Interface variants of a minibinder against a phenylalanine-tRNA ligase FDX-ACB domain

The target is the FDX-ACB domain of the chloroplastic phenylalanine-tRNA ligase beta subunit from Gracilaria tenuistipitata var. liui.

Target sequence: SSYPSLTRDISLTVKNSCTISFIKARILSYENNLIESIEVFNYYKDKSINAFYNVGLRIVYRAHNRTLNYSDINRIDQEIDDLLNEYKL

Starting binder sequence: NRVEELRRELEAILRENGFVARSLTVTLENGVFSVVVVAEHISGAVPEHNVAVKESGKGTREELEREVAEELLEFFREEMREAAAKLQ

None of these binders has been made or assayed; their structures and binding effects are all predictions.

Trial 1. Ala52Gln with Val53Asp, both in binder strand 3, is predicted to impair binding severely. In the starting design, Ala52 forms backbone hydrogen bonds with target Tyr43 and Lys45 and rests against target Tyr44, while Val53 lies against target Lys47. The variant cannot be placed reliably, perhaps because larger or charged side chains fit poorly along these paired strands. The starting binder remains the working design.

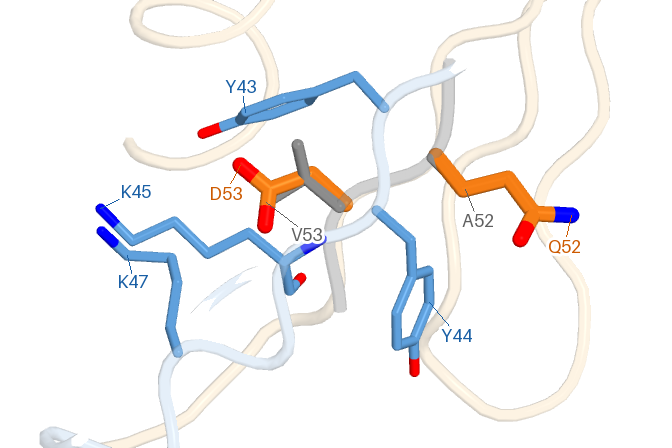
Ala52Gln and Val53Asp overlaid on the earlier pose, with old side chains gray, new ones orange, and target Tyr43, Tyr44, Lys45 and Lys47 blue. The close-ups each come from a single predicted structure, whose polar contacts are dashed; the description keeps to bonds found in a majority of the models.

Trial 2. Val51Ala with Val53Ile comes out ahead in the prediction. The smaller Ala51 keeps its contact with target Tyr43, and the longer Ile53 now reaches that ring as well as target Lys47. The pair may fit around the tyrosine better, though neither edit can be credited alone. Both enter the working design.

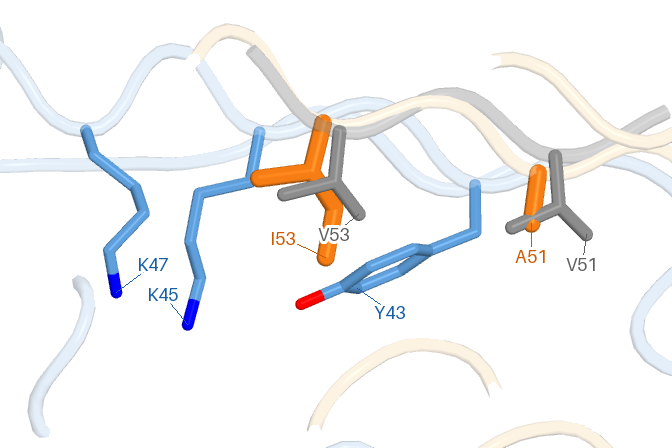
Val51Ala and Val53Ile beside target Tyr43, Lys45 and Lys47.

Trial 3. Ala51Thr with Ala52Val falls far behind in the prediction and is dropped. Thr51 leaves target Tyr43 to hydrogen-bond with the backbone of target Val40. Binder residue 52 now pairs with target Phe41 and Tyr43, taking the place of binder Asn50. The strand has slipped by two residues, possibly because the branched side chains crowd its original position.

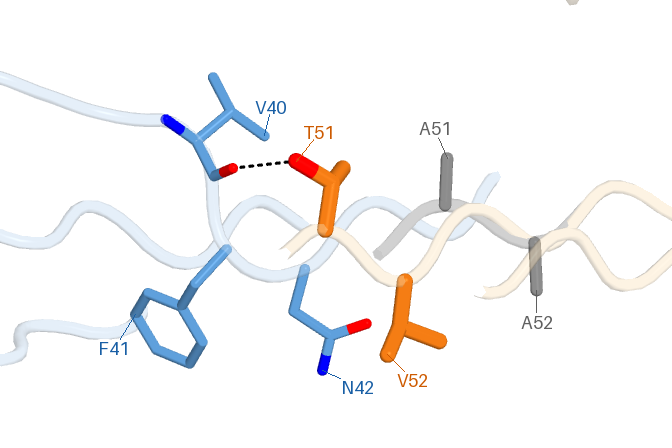
Ala51Thr and Ala52Val near target Val40, Phe41 and Asn42, with the old binder overlaid on the new pose.

Trial 4. Ala51Met with Glu79Ile is predicted to impair binding greatly, and neither edit is kept. Binder residue 51 moves from target Tyr43 to Phe41 as the strand slips again. In binder helix 2, Ile79 still contacts target Val40 but cannot form the glutamate's salt bridge with target Lys24. Added bulk and lost charge may both contribute.

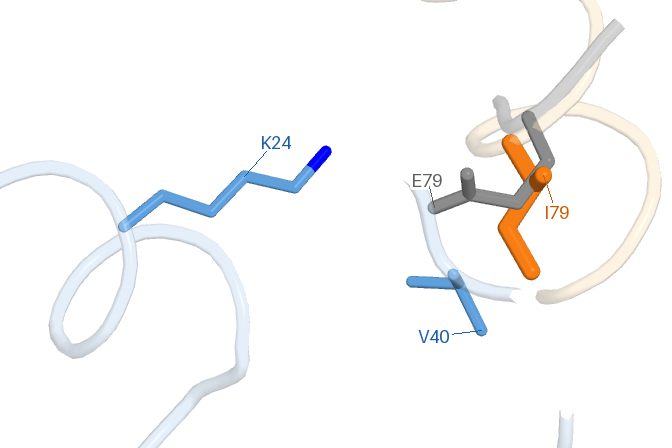
Glu79Ile beside target Lys24 and Val40.

Trial 5. Glu79Tyr alone comes out far behind in the prediction and is set aside. No dependable binding mode emerges. A bulky, neutral ring is probably a poor substitute for a carboxylate that pairs with target Lys24 while its stem lies against target Val40.

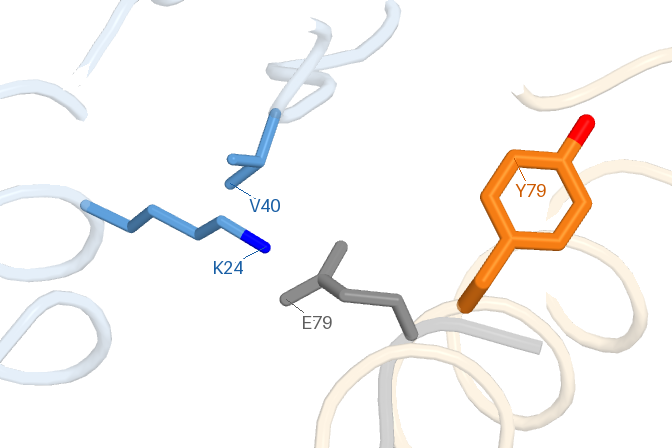
Glu79Tyr overlaid on the earlier pose, with target Lys24 and Val40.

Trial 6. For Lys54Phe with Phe75Val, the prediction is sharply impaired binding, so the working design stands. Binder Lys54 pairs through its backbone with target Lys45 and Lys47 and leans on target Asp46. Phe75, in binder helix 2, covers target Ile20, Val40 and Tyr43, a hydrophobic patch that valine would probably underfill. The variant's placement is uncertain, and the two effects cannot be separated.

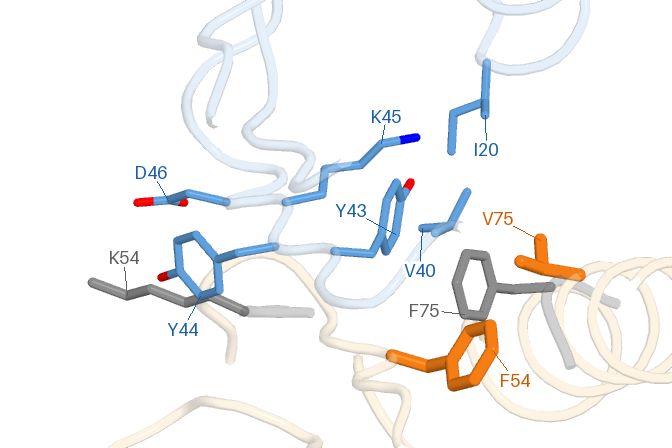
Lys54Phe and Phe75Val overlaid on the earlier pose, with target Ile20, Val40, Tyr43 and Asp46.

Trial 7. Ala52Pro with Glu79His ends up far behind in the prediction and is discarded. Proline lacks the amide hydrogen that Ala52 offers to the target strand, and histidine lacks the negative charge that attracts target Lys24. Either loss could explain why no convincing complex is modelled.

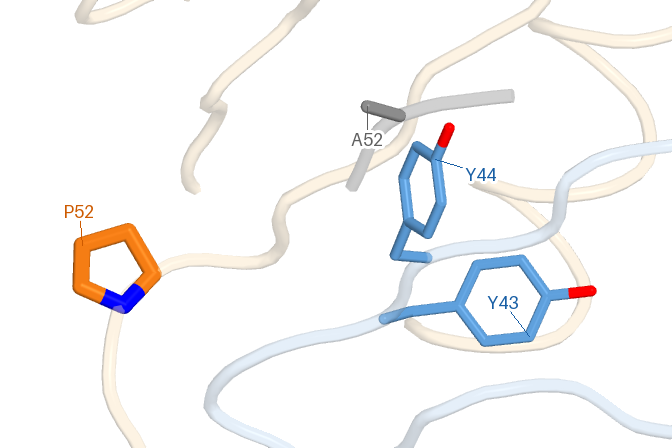
Ala52Pro overlaid on the earlier pose, with target Tyr43 and Tyr44.

Trial 8. Lys54Ala is predicted to impair binding severely and is not kept. Alanine could in principle make the same backbone bonds with target Lys45 and Lys47, yet the variant has no reliable placement. This suggests that the lysine side chain matters, through its contact with target Asp46 or its positive charge near that acid.

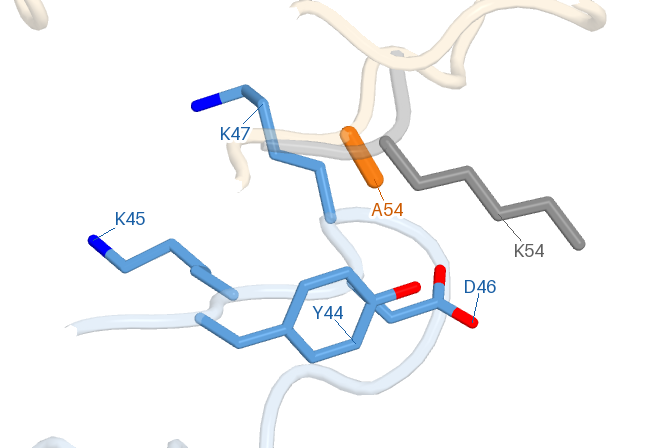
Lys54Ala overlaid on the earlier pose, with target Tyr44 through Lys47.

Trial 9. Glu48Phe, in binder strand 3, comes out behind in the prediction and is dropped. The glutamate only grazes target Phe41, and the new ring merely brushes target Val40 and Phe41, so it appears to add hydrophobic surface without burying much. Binder Lys86 also loses its hydrogen bond to the backbone of target Ile38.

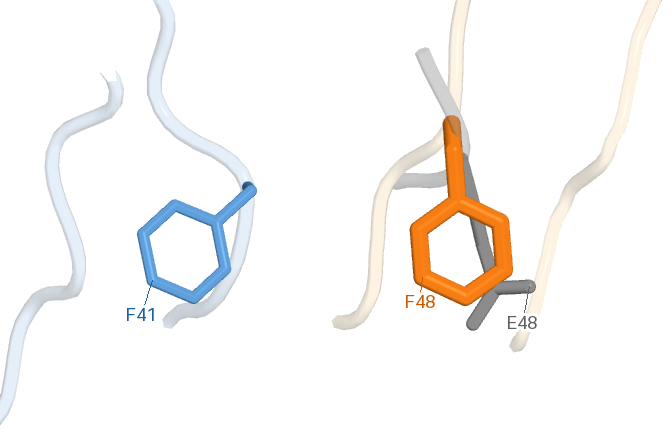
Glu48Phe beside target Phe41.

Trial 10. Glu71Asp, in binder helix 2, greatly impairs predicted binding and is rejected. Glu71 forms salt bridges with target Lys45 and Lys47, whereas the variant yields no trustworthy complex. Aspartate keeps the charge but is one methylene shorter, which points to reach as a requirement here.

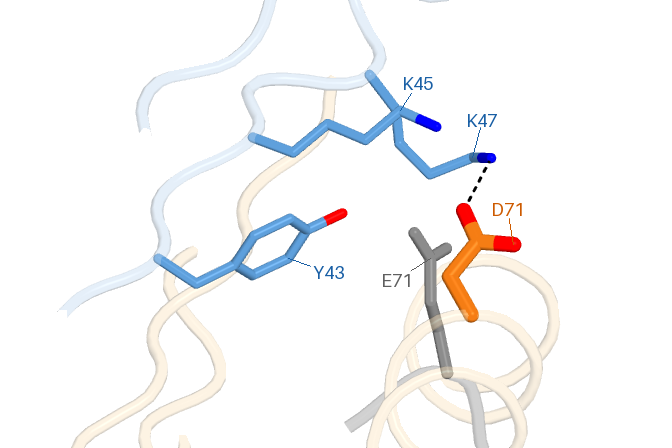
Glu71Asp with target Tyr43, Lys45 and Lys47.

Trial 11. Ala52Leu with Phe75Tyr lands far behind in the prediction, leaving the working design unchanged. Leucine may crowd the spot where Ala52 meets target Tyr44, and tyrosine would bring a hydroxyl to the patch around target Ile20 and Val40. With no credible model of the complex, both explanations are tentative.

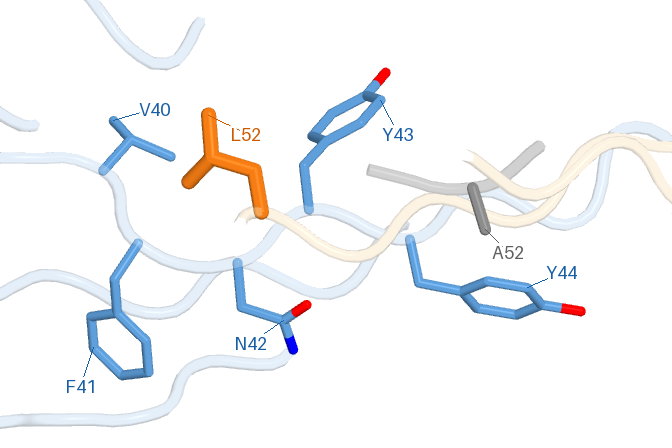
Ala52Leu overlaid on the earlier pose, with target Val40 through Tyr44.

Trial 12. Lys54Gly is predicted to impair binding heavily and is discarded. The binder's position on the target becomes uncertain. Glycine removes the side chain that lies against target Asp46, as alanine does, and its flexibility may also loosen the end of the paired strand.

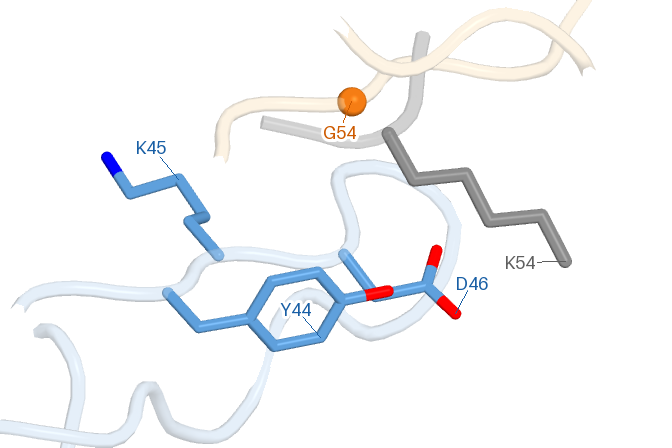
Lys54Gly overlaid on the earlier pose, with target Tyr44, Lys45 and Asp46.

Trial 13. Ala51Ile comes out far behind in the prediction and is not retained. Ala51 sits against target Tyr43, while the isoleucine variant finds no dependable fit. This single edit suggests that room beside the ring is limited, consistent with the slipped strands in the variants carrying Thr51 or Met51.

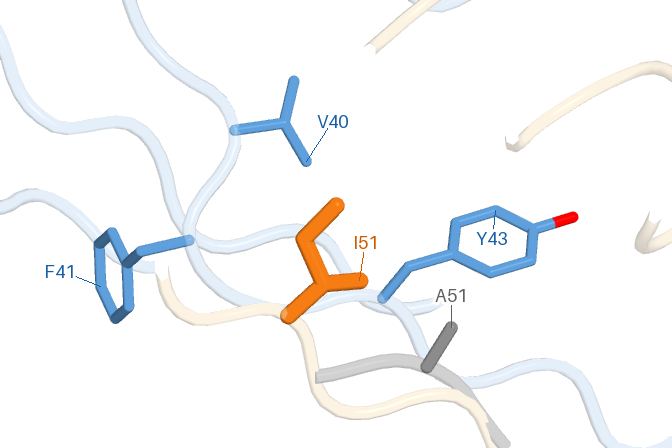
Ala51Ile overlaid on the earlier pose, with target Val40, Phe41 and Tyr43.

Trial 14. Lys54Thr with Val68Ile strongly impairs predicted binding, and both edits are dropped. Threonine lacks the length and charge that lysine presents to target Asp46. Val68, in binder helix 2, only skims target Lys47. The other results at position 54 make threonine the likelier cause, but the variant cannot be positioned reliably and Ile68 may contribute.

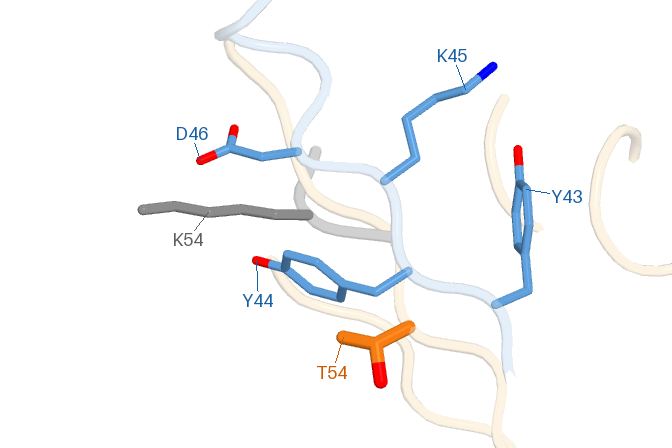
Lys54Thr overlaid on the earlier pose, with target Tyr43 through Asp46.

Trial 15. Ala51Val with Lys54Arg falls behind in the prediction and is set aside. The strand slips by two residues: Val51 leaves target Tyr43 for faint contact with target Val40 and Phe41, and Arg54 pairs with target Tyr43 and Lys45 while resting on target Tyr44. Enlarging binder residue 51 may again drive the shift, although the arginine's part is not isolated.

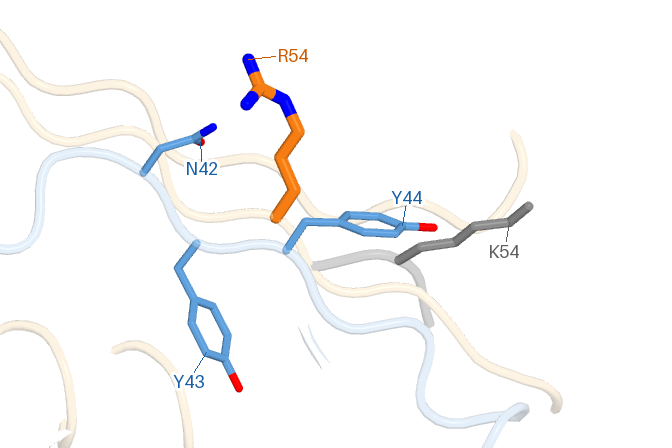
Lys54Arg near target Asn42, Tyr43 and Tyr44, with the old binder overlaid on the new pose.

Trial 16. Lys54Gln is predicted to impair binding, so lysine stays. Gln54 preserves the backbone pairing, and it both touches and hydrogen-bonds to target Tyr44 and Asp46. Binder Ser56 gains hydrogen bonds to target Ser48, but binder Glu79 loses its salt bridge with target Lys24, and binder Lys86 its bond to target Ile38. A long polar side chain seems to replace lysine better than alanine or glycine does, though incompletely.

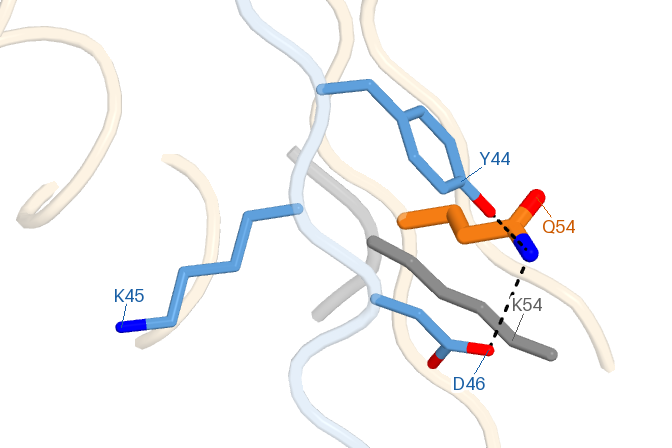
Lys54Gln beside target Tyr44, Lys45 and Asp46.

Trial 17. Pro47Gln, in binder strand 3, comes out far ahead in the prediction and joins the working design. Proline rests against target Glu39, which glutamine scarcely reaches. Binder Glu79 gains a hydrogen bond to the backbone of target Val40, while binder Lys86 loses one to target Ile38. These contacts do not explain so large a gain. One possibility is that removing proline lets the strand adopt a more regular shape.

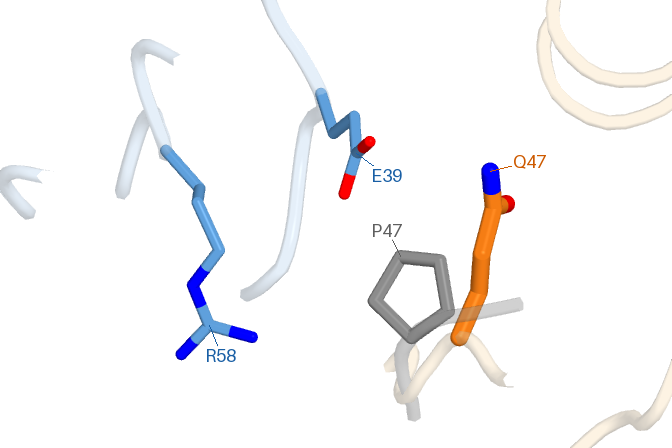
Pro47Gln with target Glu39 and Arg58.

Trial 18. Glu55Asp with Glu79Asp impairs predicted binding and is not carried forward. Binder residue 55, in a loop, has only glancing contact with the target in either form. Asp79 loses the salt bridge with target Lys24, the hydrogen bond to the backbone of target Val40 and most of the packing there. Shortened reach at position 79 is therefore the more plausible cause, though it is not tested alone.

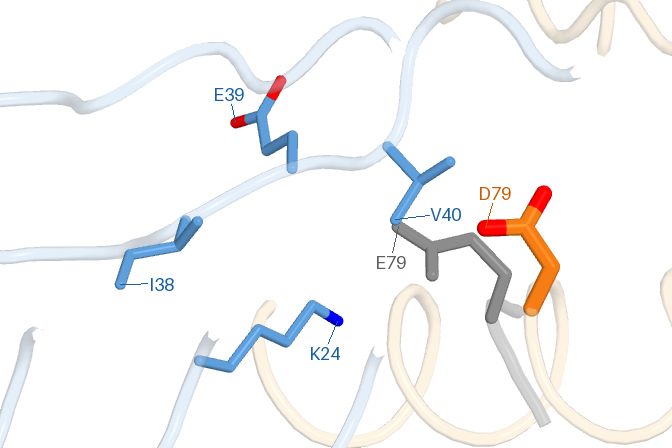
Glu79Asp with target Lys24, Ile38, Glu39 and Val40.

Trial 19. His49Ile with Lys86Arg is predicted to improve binding, and both edits are kept. In strand 3, Ile49 gives up the histidine's hydrogen bond to the backbone of target Val40, but binder Gln47 now bonds there and settles against target Glu39. In helix 2, Arg86 stays on target Ser37 and adds a hydrogen bond to the backbone of target Ile38, while binder Glu82 gains one to target Ser21. Together these gains appear to outweigh placing arginine near the like charge of target Lys24.

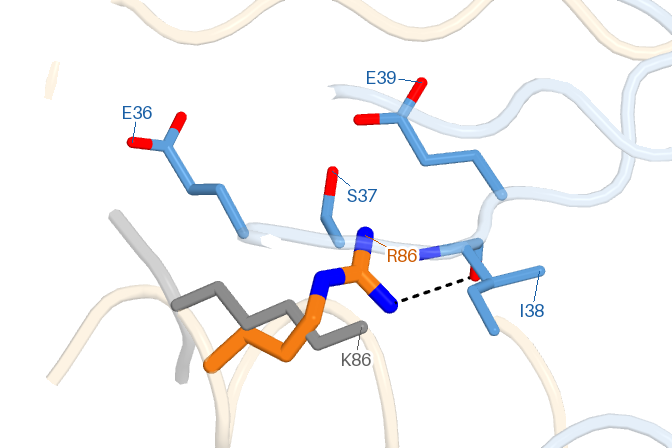
Lys86Arg beside target Glu36, Ser37, Ile38 and Glu39.

The best design carries Pro47Gln, His49Ile, Val51Ala, Val53Ile and Lys86Arg. It comes out far ahead of the starting binder in the prediction, with a confidently modelled interface.

Final binder sequence: NRVEELRRELEAILRENGFVARSLTVTLENGVFSVVVVAEHISGAVQEINAAIKESGKGTREELEREVAEELLEFFREEMREAAARLQ

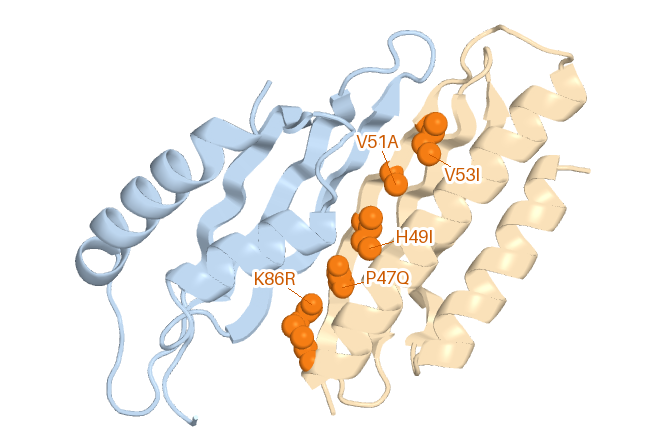
The final complex, with the target pale blue, the binder pale orange and side chains that differ from the start as orange spheres.

The predictions favor a binder that pairs the backbone of residues 50, 52 and 54 with the target from Phe41 to Lys47. Along that strand they favor small alanines at 51 and 52, isoleucine at 53 against target Tyr43 and Lys47, and a long, positive lysine at 54 beside target Asp46. Glutamine is strongly preferred to proline at binder position 47.

On the binder helix, the predictions favor phenylalanine at 75 over target Ile20, Val40 and Tyr43, along with glutamates long enough to reach the target's lysines: Glu71 for Lys45 and Lys47, and Glu79 for Lys24. Binder Glu82 also pairs with target Lys24 but is never varied, Phe75 is varied only alongside other edits, and Ile49 and Arg86 are supported only as a pair. The binder changes to avoid, by these predictions, are extra bulk at 51 or 52, proline in the pairing strand, an aromatic ring at 48, replacement of Lys54, and shortening or neutralizing the glutamates at 71 and 79.